Designing a minibinder against an Anaerococcus DUF4304 protein

The site on this DUF4304 domain-containing protein from Anaerococcus posed a problem of mixed chemistry. Its strands and loops set charged and hydrogen-bonding groups beside aromatic and aliphatic ones, and a helical binder of 84 residues had to accommodate both. All structures and binding effects were computed, not measured, and may be mistaken.

Target sequence: MKTKEFIKRVEELGFKVNKGITRICIVSEGLTVATISTERVHYINCFCFVDIEWENQDKLFNLIVEYAKTPIEDREEEKKYYLKHRWIKNSINGKGYLNCFIHDDIMRLSSTLQDKSAKTQFTRKEIEEIKKKFDTDLKDFELVEVENENKHTSCI

Starting binder: SGYLSRSQARREIANIEQEVNEQWDDEDAVDAIIRILQEALRRFGGDVRRIVRYISKEVKKVVKNRKLRDFVDDFLAAMLRLAA

The predicted pose of the binder on its target:
């Protein structure tokens, strides 16, 4: 189970989730009811569930167990990268990021903007596929890690 | 008065827990602090003076990092001011 999916499902049960550096804390009405290690499998703490309805207790317990037994490497979404050309830039916008136009199979340099017609974010697997397809090592490109966009709790 | 309602005490402890969990990467120390915070709530409810005394004492026993202890103590001082 991926971390984003775990958090989403726990929040759908009505709990607050606080993700930290080494632990995910599950909170009900200001009380931490469980913690799960982000570093070690099967490392959980459960505290008193006395104020949780039976149905939600069982559902929460099952989610915690499924997540905690998931290998750490299987919990994270695949990292995505921009491919930034080291010295060639688009003459109109001055940007040097690889754009793959999905319908035309055309590669161009432009901005990082991704939409339904232009792919700018690539996994390592997709980067290897590009290297194979075009018989290139892509050494003139810098890998720039795409920041994760999990900001649903940020300001409201 | 030295007291908060049970819900106020829970919120203040949850804030300490969230800040420790978000800012510190010592897994064993963070785990110990969270357990100590929860035990303090269980034992003392809204009795902030007993909560602060218990947490400060127990954290000092198991957390060797002085900066982390001071970080927790700053929140405990703020909690005492709320209960004044």
């Amino acid at each position: 189970m991926k971390t984003k999916e775990f958090i989403k499902r726990v929040e759908e049960l009505g709990f607050k989730v606080n993700k930290g550096i080494t632990r995910i804390c599950i909170v009900s009405e200001g009380l931490t009811v469980a913690t799960i290690s982000t570093e070690r499998v099967h490392y959980i703490n459960c505290f008193c569930f006395v104020d949780i309805e039976w149905e939600n207790q069982d559902k929460l317990f099952n989610l915690i167990v499924e997540y905690a037994k998931t290998p750490i490497e299987d919990r994270e979404e695949e990292k995505k990268y921009y491919l930034k050309h080291r010295w060639i830039k688009n003459s109109i916008n001055g940007k040097g990021y690889l754009n793959c136009f999905i319908h035309d199979d055309i590669m161009r340099l432009s901005s990082t903007l991704q939409d339904k017609s232009a792919k700018t974010q690539f996994t390592r697997k997709e980067i290897e596929e590009i290297k194979k397809k075009f018989d290139t090592d892509l050494k003139d490109f810098e890998l720039v890690e795409v920041e994760n966009e999990n900001k649903h709790t940020s300001c409201i | 008065s030295g007291y908060l309602s049970r819900s106020q005490a829970r919120r203040e402890i949850a804030n300490i827990e969230q800040e420790v969990n978000e800012q510190w990467d010592d897994e064993d120390a963070v785990d110990a602090i969270i357990r100590i915070l929860q035990e303090a709530l269980r034992r003392f409810g809204g009795d902030v003076r007993r909560i602060v005394r218990y947490i400060s004492k127990e954290v000092k026993k198991v957390v060797k990092n002085r900066k982390l202890r001071d970080f927790v103590d700053d929140f405990l001082a703020a909690m005492l001011r709320l209960a004044a």

Each step modified the template, the best design so far. Residues are the binder's unless assigned to the target.

Step 1. N21H and E27L replaced Asn21 in helix 1, hydrogen-bonded to the target's backbone, and Glu27 in helix 2, salt-bridged to target Arg23 and Arg40. Relative to the template, the pair made an equivalent binder in the prediction. His21 packed on target Asn18, Arg23 and Cys25, and Leu27 on target Arg23 and Tyr43. New packing may have offset the lost salt bridges.

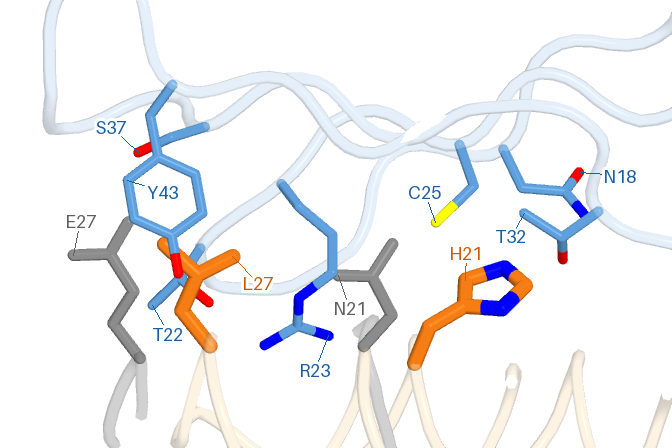
N21H and E27L near target Asn18, Arg23 and Tyr43, with old side chains gray, new ones orange and target residues blue. The close-ups each come from a single predicted structure, whose polar contacts are dashed; the discussion ignores those that don't recur across predictions.

Step 2. E17F and N21M altered Glu17 in helix 1, hydrogen-bonded to target Thr32, along with Asn21. When they were applied, predicted binding weakened greatly. No reliable pose emerged, perhaps because neither new side chain could preserve the old hydrogen bonds.

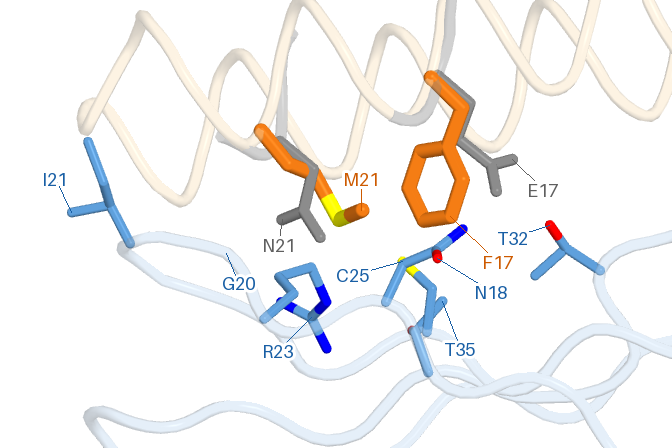
E17F and N21M overlaid on the template's pose, near target Asn18, Arg23 and Thr32.

Step 3. W24Y and E27M changed Trp24, a loop residue that grazed target Ile21, and the salt-bridging Glu27. The model expected binding to hold. The Tyr24 backbone hydrogen-bonded to target Arg23, and Met27 lay against target Arg23, Ser37 and Tyr43. Position 27 again seemed not to need its charge.

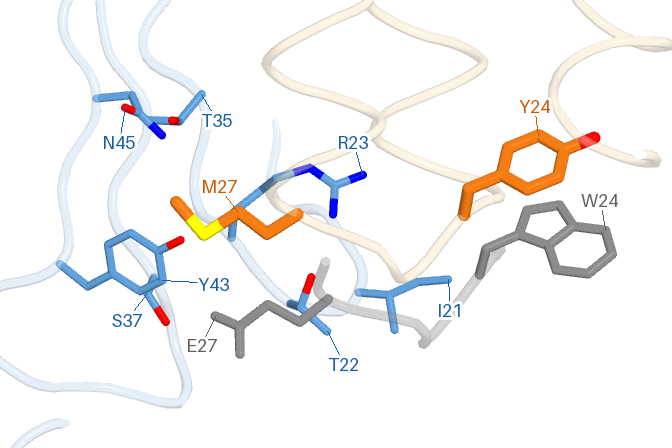
W24Y and E27M near target Ile21, Arg23 and Tyr43.

Step 4. R10A, E27L and R35N replaced Glu27 and two arginines: Arg10 in helix 1 rested on target Leu31, and Arg35 in helix 2 on target Phe47. So edited, the binder was predicted to bind far less strongly, and its placement was uncertain. Since step 1 had tolerated E27L, shortening either arginine was the likelier cause.

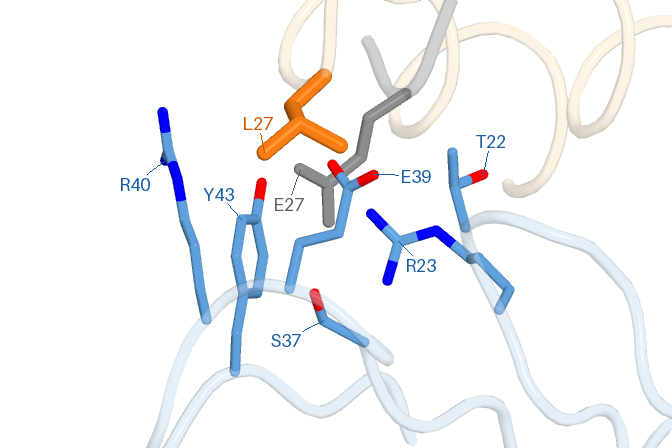
E27L near target Arg23, Arg40 and Tyr43.

Step 5. R10F and E27Q revisited Arg10, on target Leu31, and Glu27, paired with the target's arginines. The variant was a comparable predicted hit to the template. Phe10 covered target Glu29, Gly30 and Leu31, while Gln27 kept a hydrogen bond to target Ser37. A ring could apparently supply the packing of arginine's long chain.

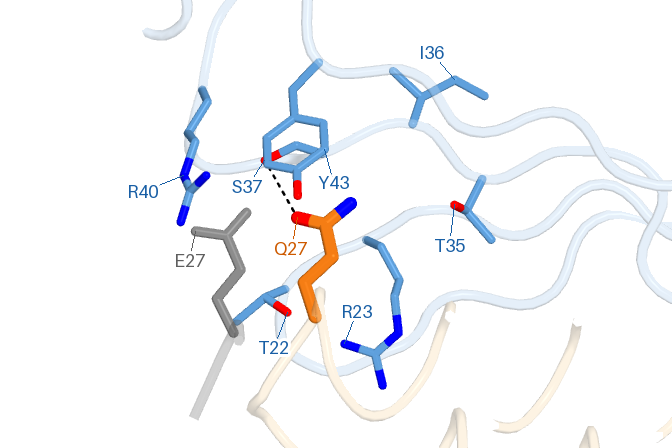
E27Q near target Arg23, Ser37 and Arg40.

Step 6. E22L and R35M changed Glu22 in helix 1, which skimmed target Lys19, Gly20 and Ile21, and Arg35, on target Phe47. The computed verdict was an impaired binder. Without a dependable pose, the loss could not be assigned to either exchange of a charged group for a nonpolar one.

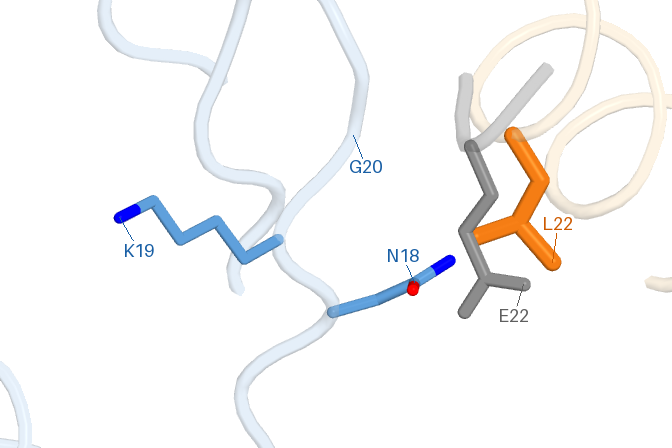
E22L near target Asn18, Lys19 and Gly20.

Step 7. E22Q and E27F replaced the lightly engaged Glu22 and the salt-bridging Glu27. Together they made a better predicted binder, which became the template. Gln22 hydrogen-bonded to target Asn18, and Phe27 packed on target Arg23, Thr35, Ser37 and Tyr43. An aromatic face plausibly suited the flat arginine and tyrosine groups, although neither substitution was tested alone.

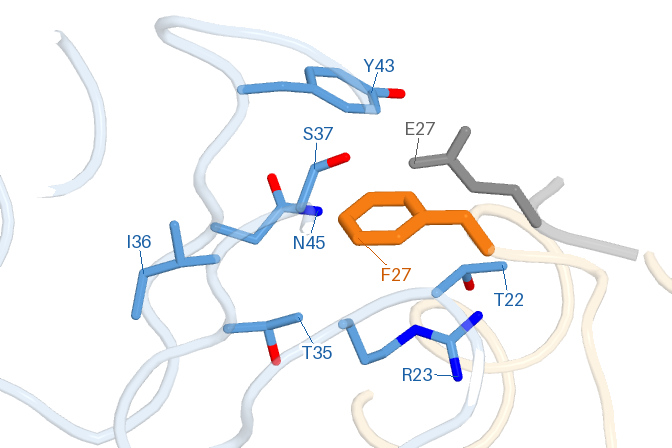
E27F near target Arg23, Thr35, Ser37 and Tyr43.

Step 8. V30E and I34W altered two helix 2 residues, Val30 against target Arg23 and Ile34 against target Phe47. With both applied, modelled binding weakened sharply, and no pose could be trusted. Glutamate may have been too polar for its packing role, or tryptophan too bulky.

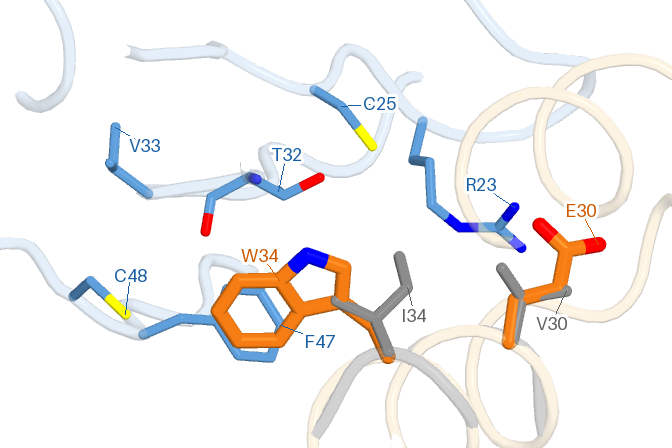
V30E and I34W overlaid on the template's pose, near target Arg23 and Phe47.

Step 9. E17R, D25N and R35K changed Glu17, bonded to target Thr32, the loop residue Asp25, on target Ile21, and Arg35, on target Phe47. The model expected binding to fall steeply and could not settle the complex. Arginine cannot accept hydrogen bonds as glutamate does, but the other substitutions remained possible causes.

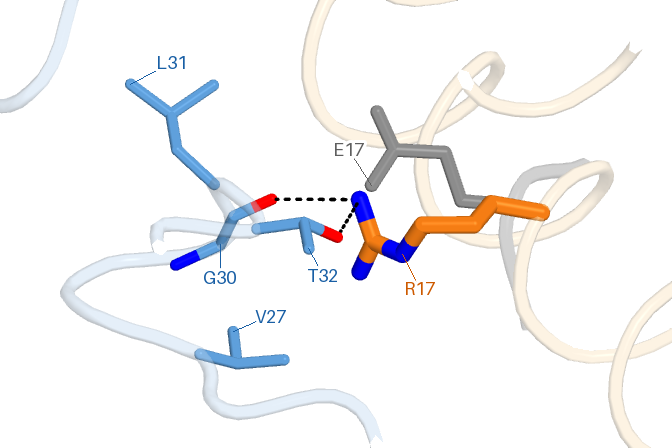
E17R near target Gly30, Leu31 and Thr32.

Step 10. Q18F and F27I replaced Gln18 in helix 1, against target Asn18, and Phe27, between target Arg23 and Tyr43. This variant was predicted to bind about as strongly as the template. Phe18 still met target Asn18, and Ile27 kept the ring's partners except target Thr35. Aromaticity at position 27 thus appeared optional.

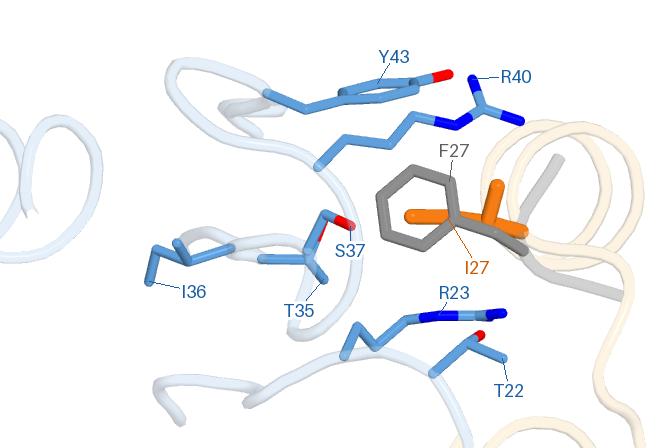
F27I near target Arg23, Thr35 and Tyr43.

Step 11. R10A, D31L and I34L changed Arg10, on target Glu29 and Leu31, Asp31 in helix 2, hydrogen-bonded to target Thr35 and Asn45, and Ile34, on target Phe47. The result was a much weaker predicted hit, with no clear binding mode. R10A recurred from step 4, which raised suspicion without isolating it.

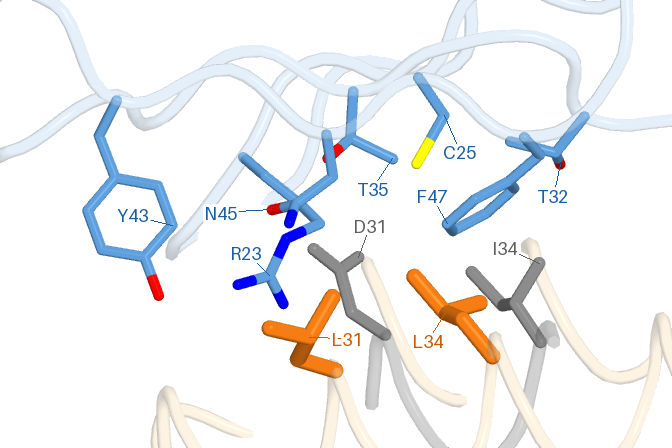
D31L and I34L near target Thr35, Asn45 and Phe47.

Step 12. D26Q and Q38M altered Asp26, a loop residue that brushed target Arg23, and Gln38 in helix 2, bonded to the backbone of target Thr32. The computed verdict was a severely impaired binder of uncertain orientation. Methionine may have forfeited that hydrogen bond, or glutamine disturbed the loop.

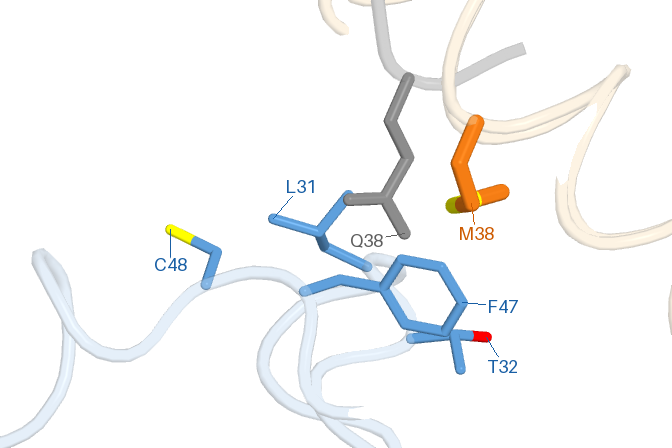
Q38M near target Leu31, Thr32 and Phe47.

Step 13. F27K and D31I replaced Phe27, on target Arg23 and Tyr43, and Asp31, bonded to target Thr35 and Asn45. They made a far poorer predicted binder that lacked a credible pose. Lysine may have repelled target Arg23, while isoleucine may have crowded its polar neighbours.

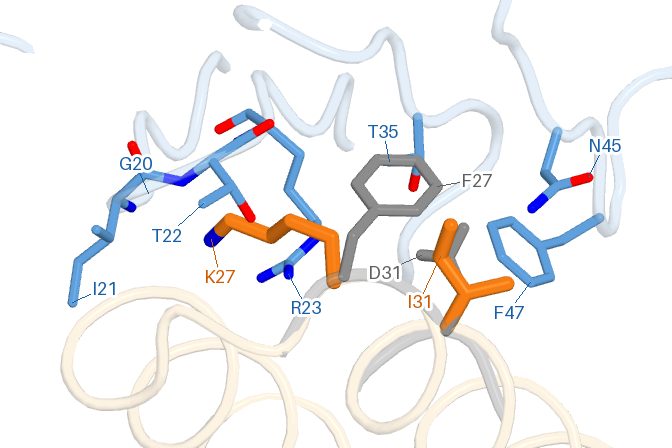
F27K and D31I overlaid on the template's pose, near target Arg23, Thr35 and Asn45.

Step 14. Q18E and N21S changed Gln18, on target Asn18, and Asn21, bonded to target Asn18, Ile21 and Arg23. When they were applied, predicted binding strengthened, and the variant became the template. Glu18 made little contact, and Ser21 kept only the backbone pairing with target Ile21. Elsewhere, Phe27 traded target Thr35 for Ile36, and Asp31 formed a salt bridge with target Arg23. Closer seating was possible, but the contacts did not clearly explain the gain.

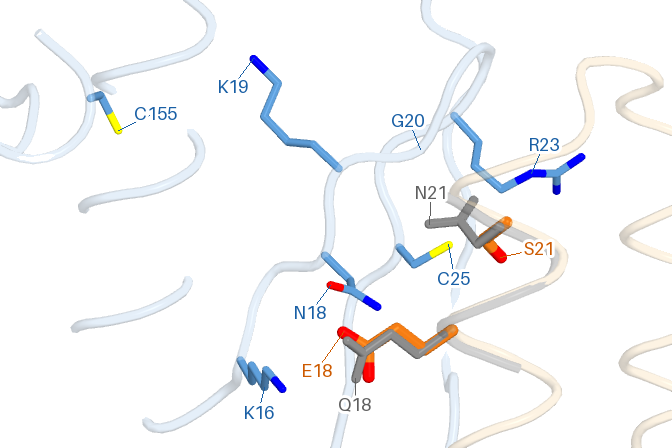
Q18E and N21S near target Asn18, Lys19 and Arg23.

Step 15. A14G, W24F and D31G replaced Ala14 in helix 1, on target Gly30, Trp24, grazing target Ile21, and Asp31, engaged with target Arg23, Thr35, Asn45 and Phe47. The model expected binding to rise, and all three entered the template. The glycines made scant contact, but the Ser21 and Phe24 backbones bonded to target Arg23, Ile13 reached target Leu31, and Phe27 regained target Thr35. Smaller residues may have allowed a closer approach. Asp31's bonds were dispensable here, so any harm from leucine or isoleucine earlier more likely reflected bulk.

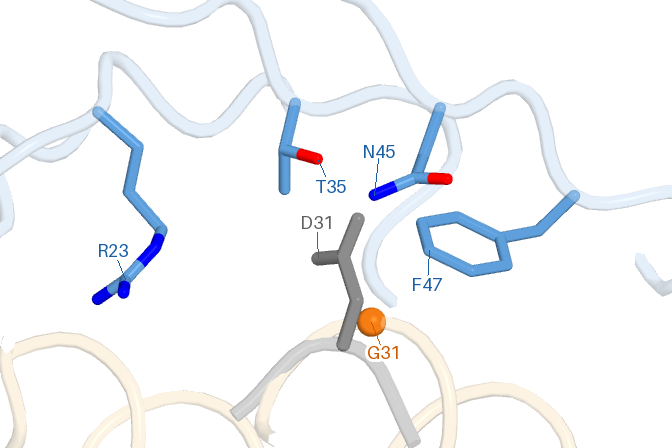
D31G near target Arg23, Thr35, Asn45 and Phe47.

Step 16. I33V and A84Q changed Ile33 in helix 2 and the terminal Ala84, neither in steady contact with the target. The edited binder was predicted to bind about as strongly, probably because both new residues also stayed clear of the interface.

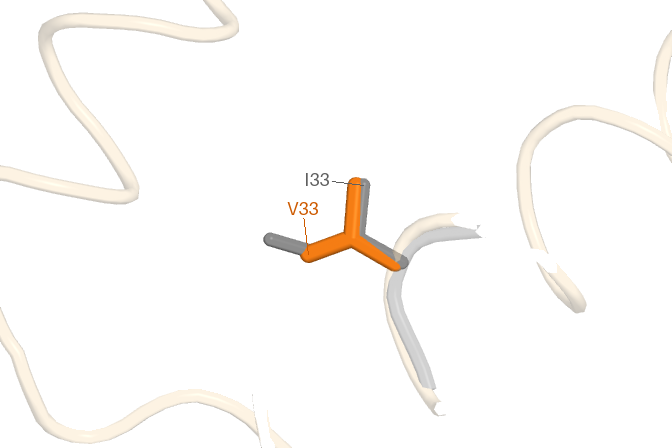
I33V, with no target residue close enough to draw.

Step 17. E12Q and A84Q replaced Glu12 in helix 1 and Ala84, both without lasting target contacts. The variant was a comparable predicted hit. Neither glutamine engaged the target, so the lost charge presumably mattered little.

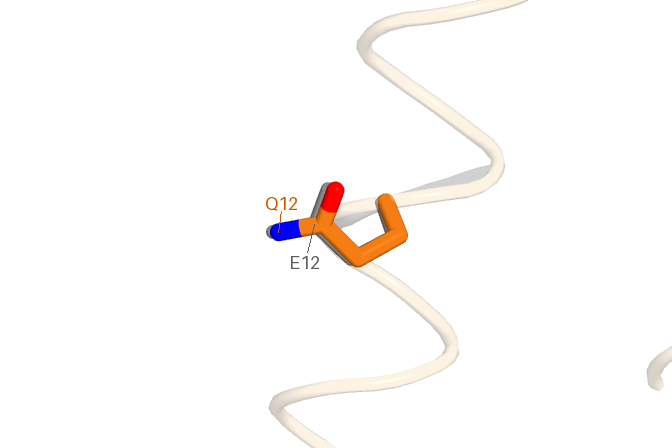
E12Q, with no target residue close enough to draw.

Step 18. F27H, D28E and L41V altered three helix 2 residues: Phe27, spread across the target's strands, Asp28, bonded to and packed on target Tyr43, and Leu41, on target Leu31. The computed verdict was a greatly impaired binder. His27 hydrogen-bonded to target Arg23 and Asn45 but packed only on target Arg23 and Tyr43. Glu28 kept only its hydrogen bond, and Val41 lost contact. The new polar bonds apparently could not repay the lost packing.

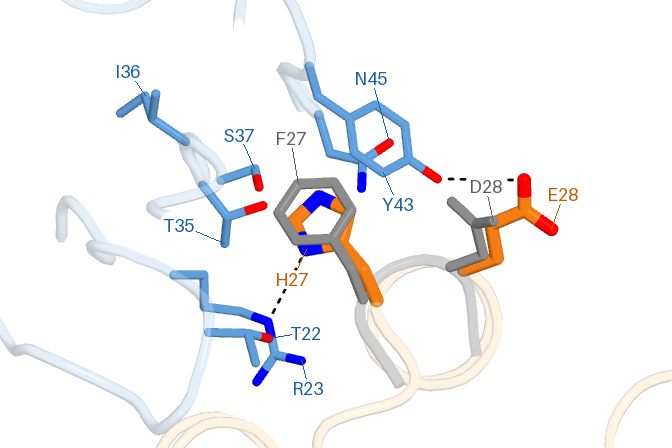
F27H and D28E near target Arg23, Tyr43 and Asn45.

The best design came from step 15 and carried A14G, Q18E, N21S, E22Q, W24F, E27F and D31G. It was predicted to bind far better than the start, through a confidently modelled interface.

Final binder: SGYLSRSQARREIGNIEEEVSQQFDDFDAVGAIIRILQEALRRFGGDVRRIVRYISKEVKKVVKNRKLRDFVDDFLAAMLRLAA

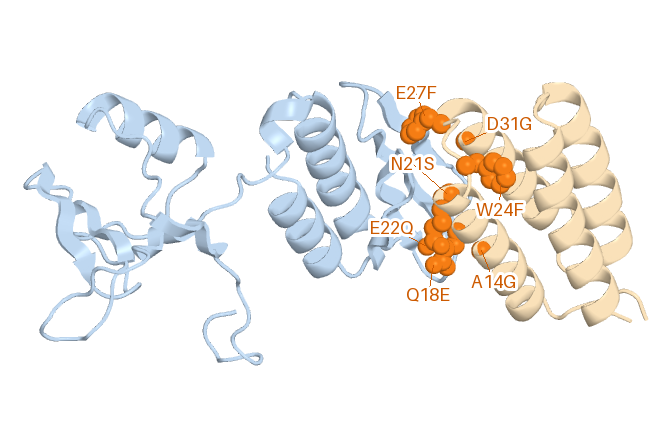
The final complex, with the target pale blue, the binder pale orange and side chains changed from the start as orange spheres.

The predictions favored broad nonpolar packing flanked by hydrogen bonds. Phenylalanine at position 27 covered the target surface around Arg23 and Tyr43, where isoleucine was tolerated earlier. Small residues at 14, 21 and 31 accompanied gains, and the backbones of 21, 24 and 25 bonded to target Ile21, Thr22 and Arg23. Target Leu31 was covered by Arg10, Ile13 and Leu41, target Phe47 by Ile34 and Arg35, and target Arg23 also by Val30. Polar anchors came from Glu17 and Gln38 at target Thr32, Asp28 at target Tyr43, and Arg35 at target Asn45.

Because substitutions came in groups, the cautions were provisional. The predictions favored keeping Glu17, Ile34, Arg35 and Gln38, and avoiding alanine at 10, lysine or histidine at 27, charge at 30, bulky aliphatic residues at 31 and a shorter side chain at 41.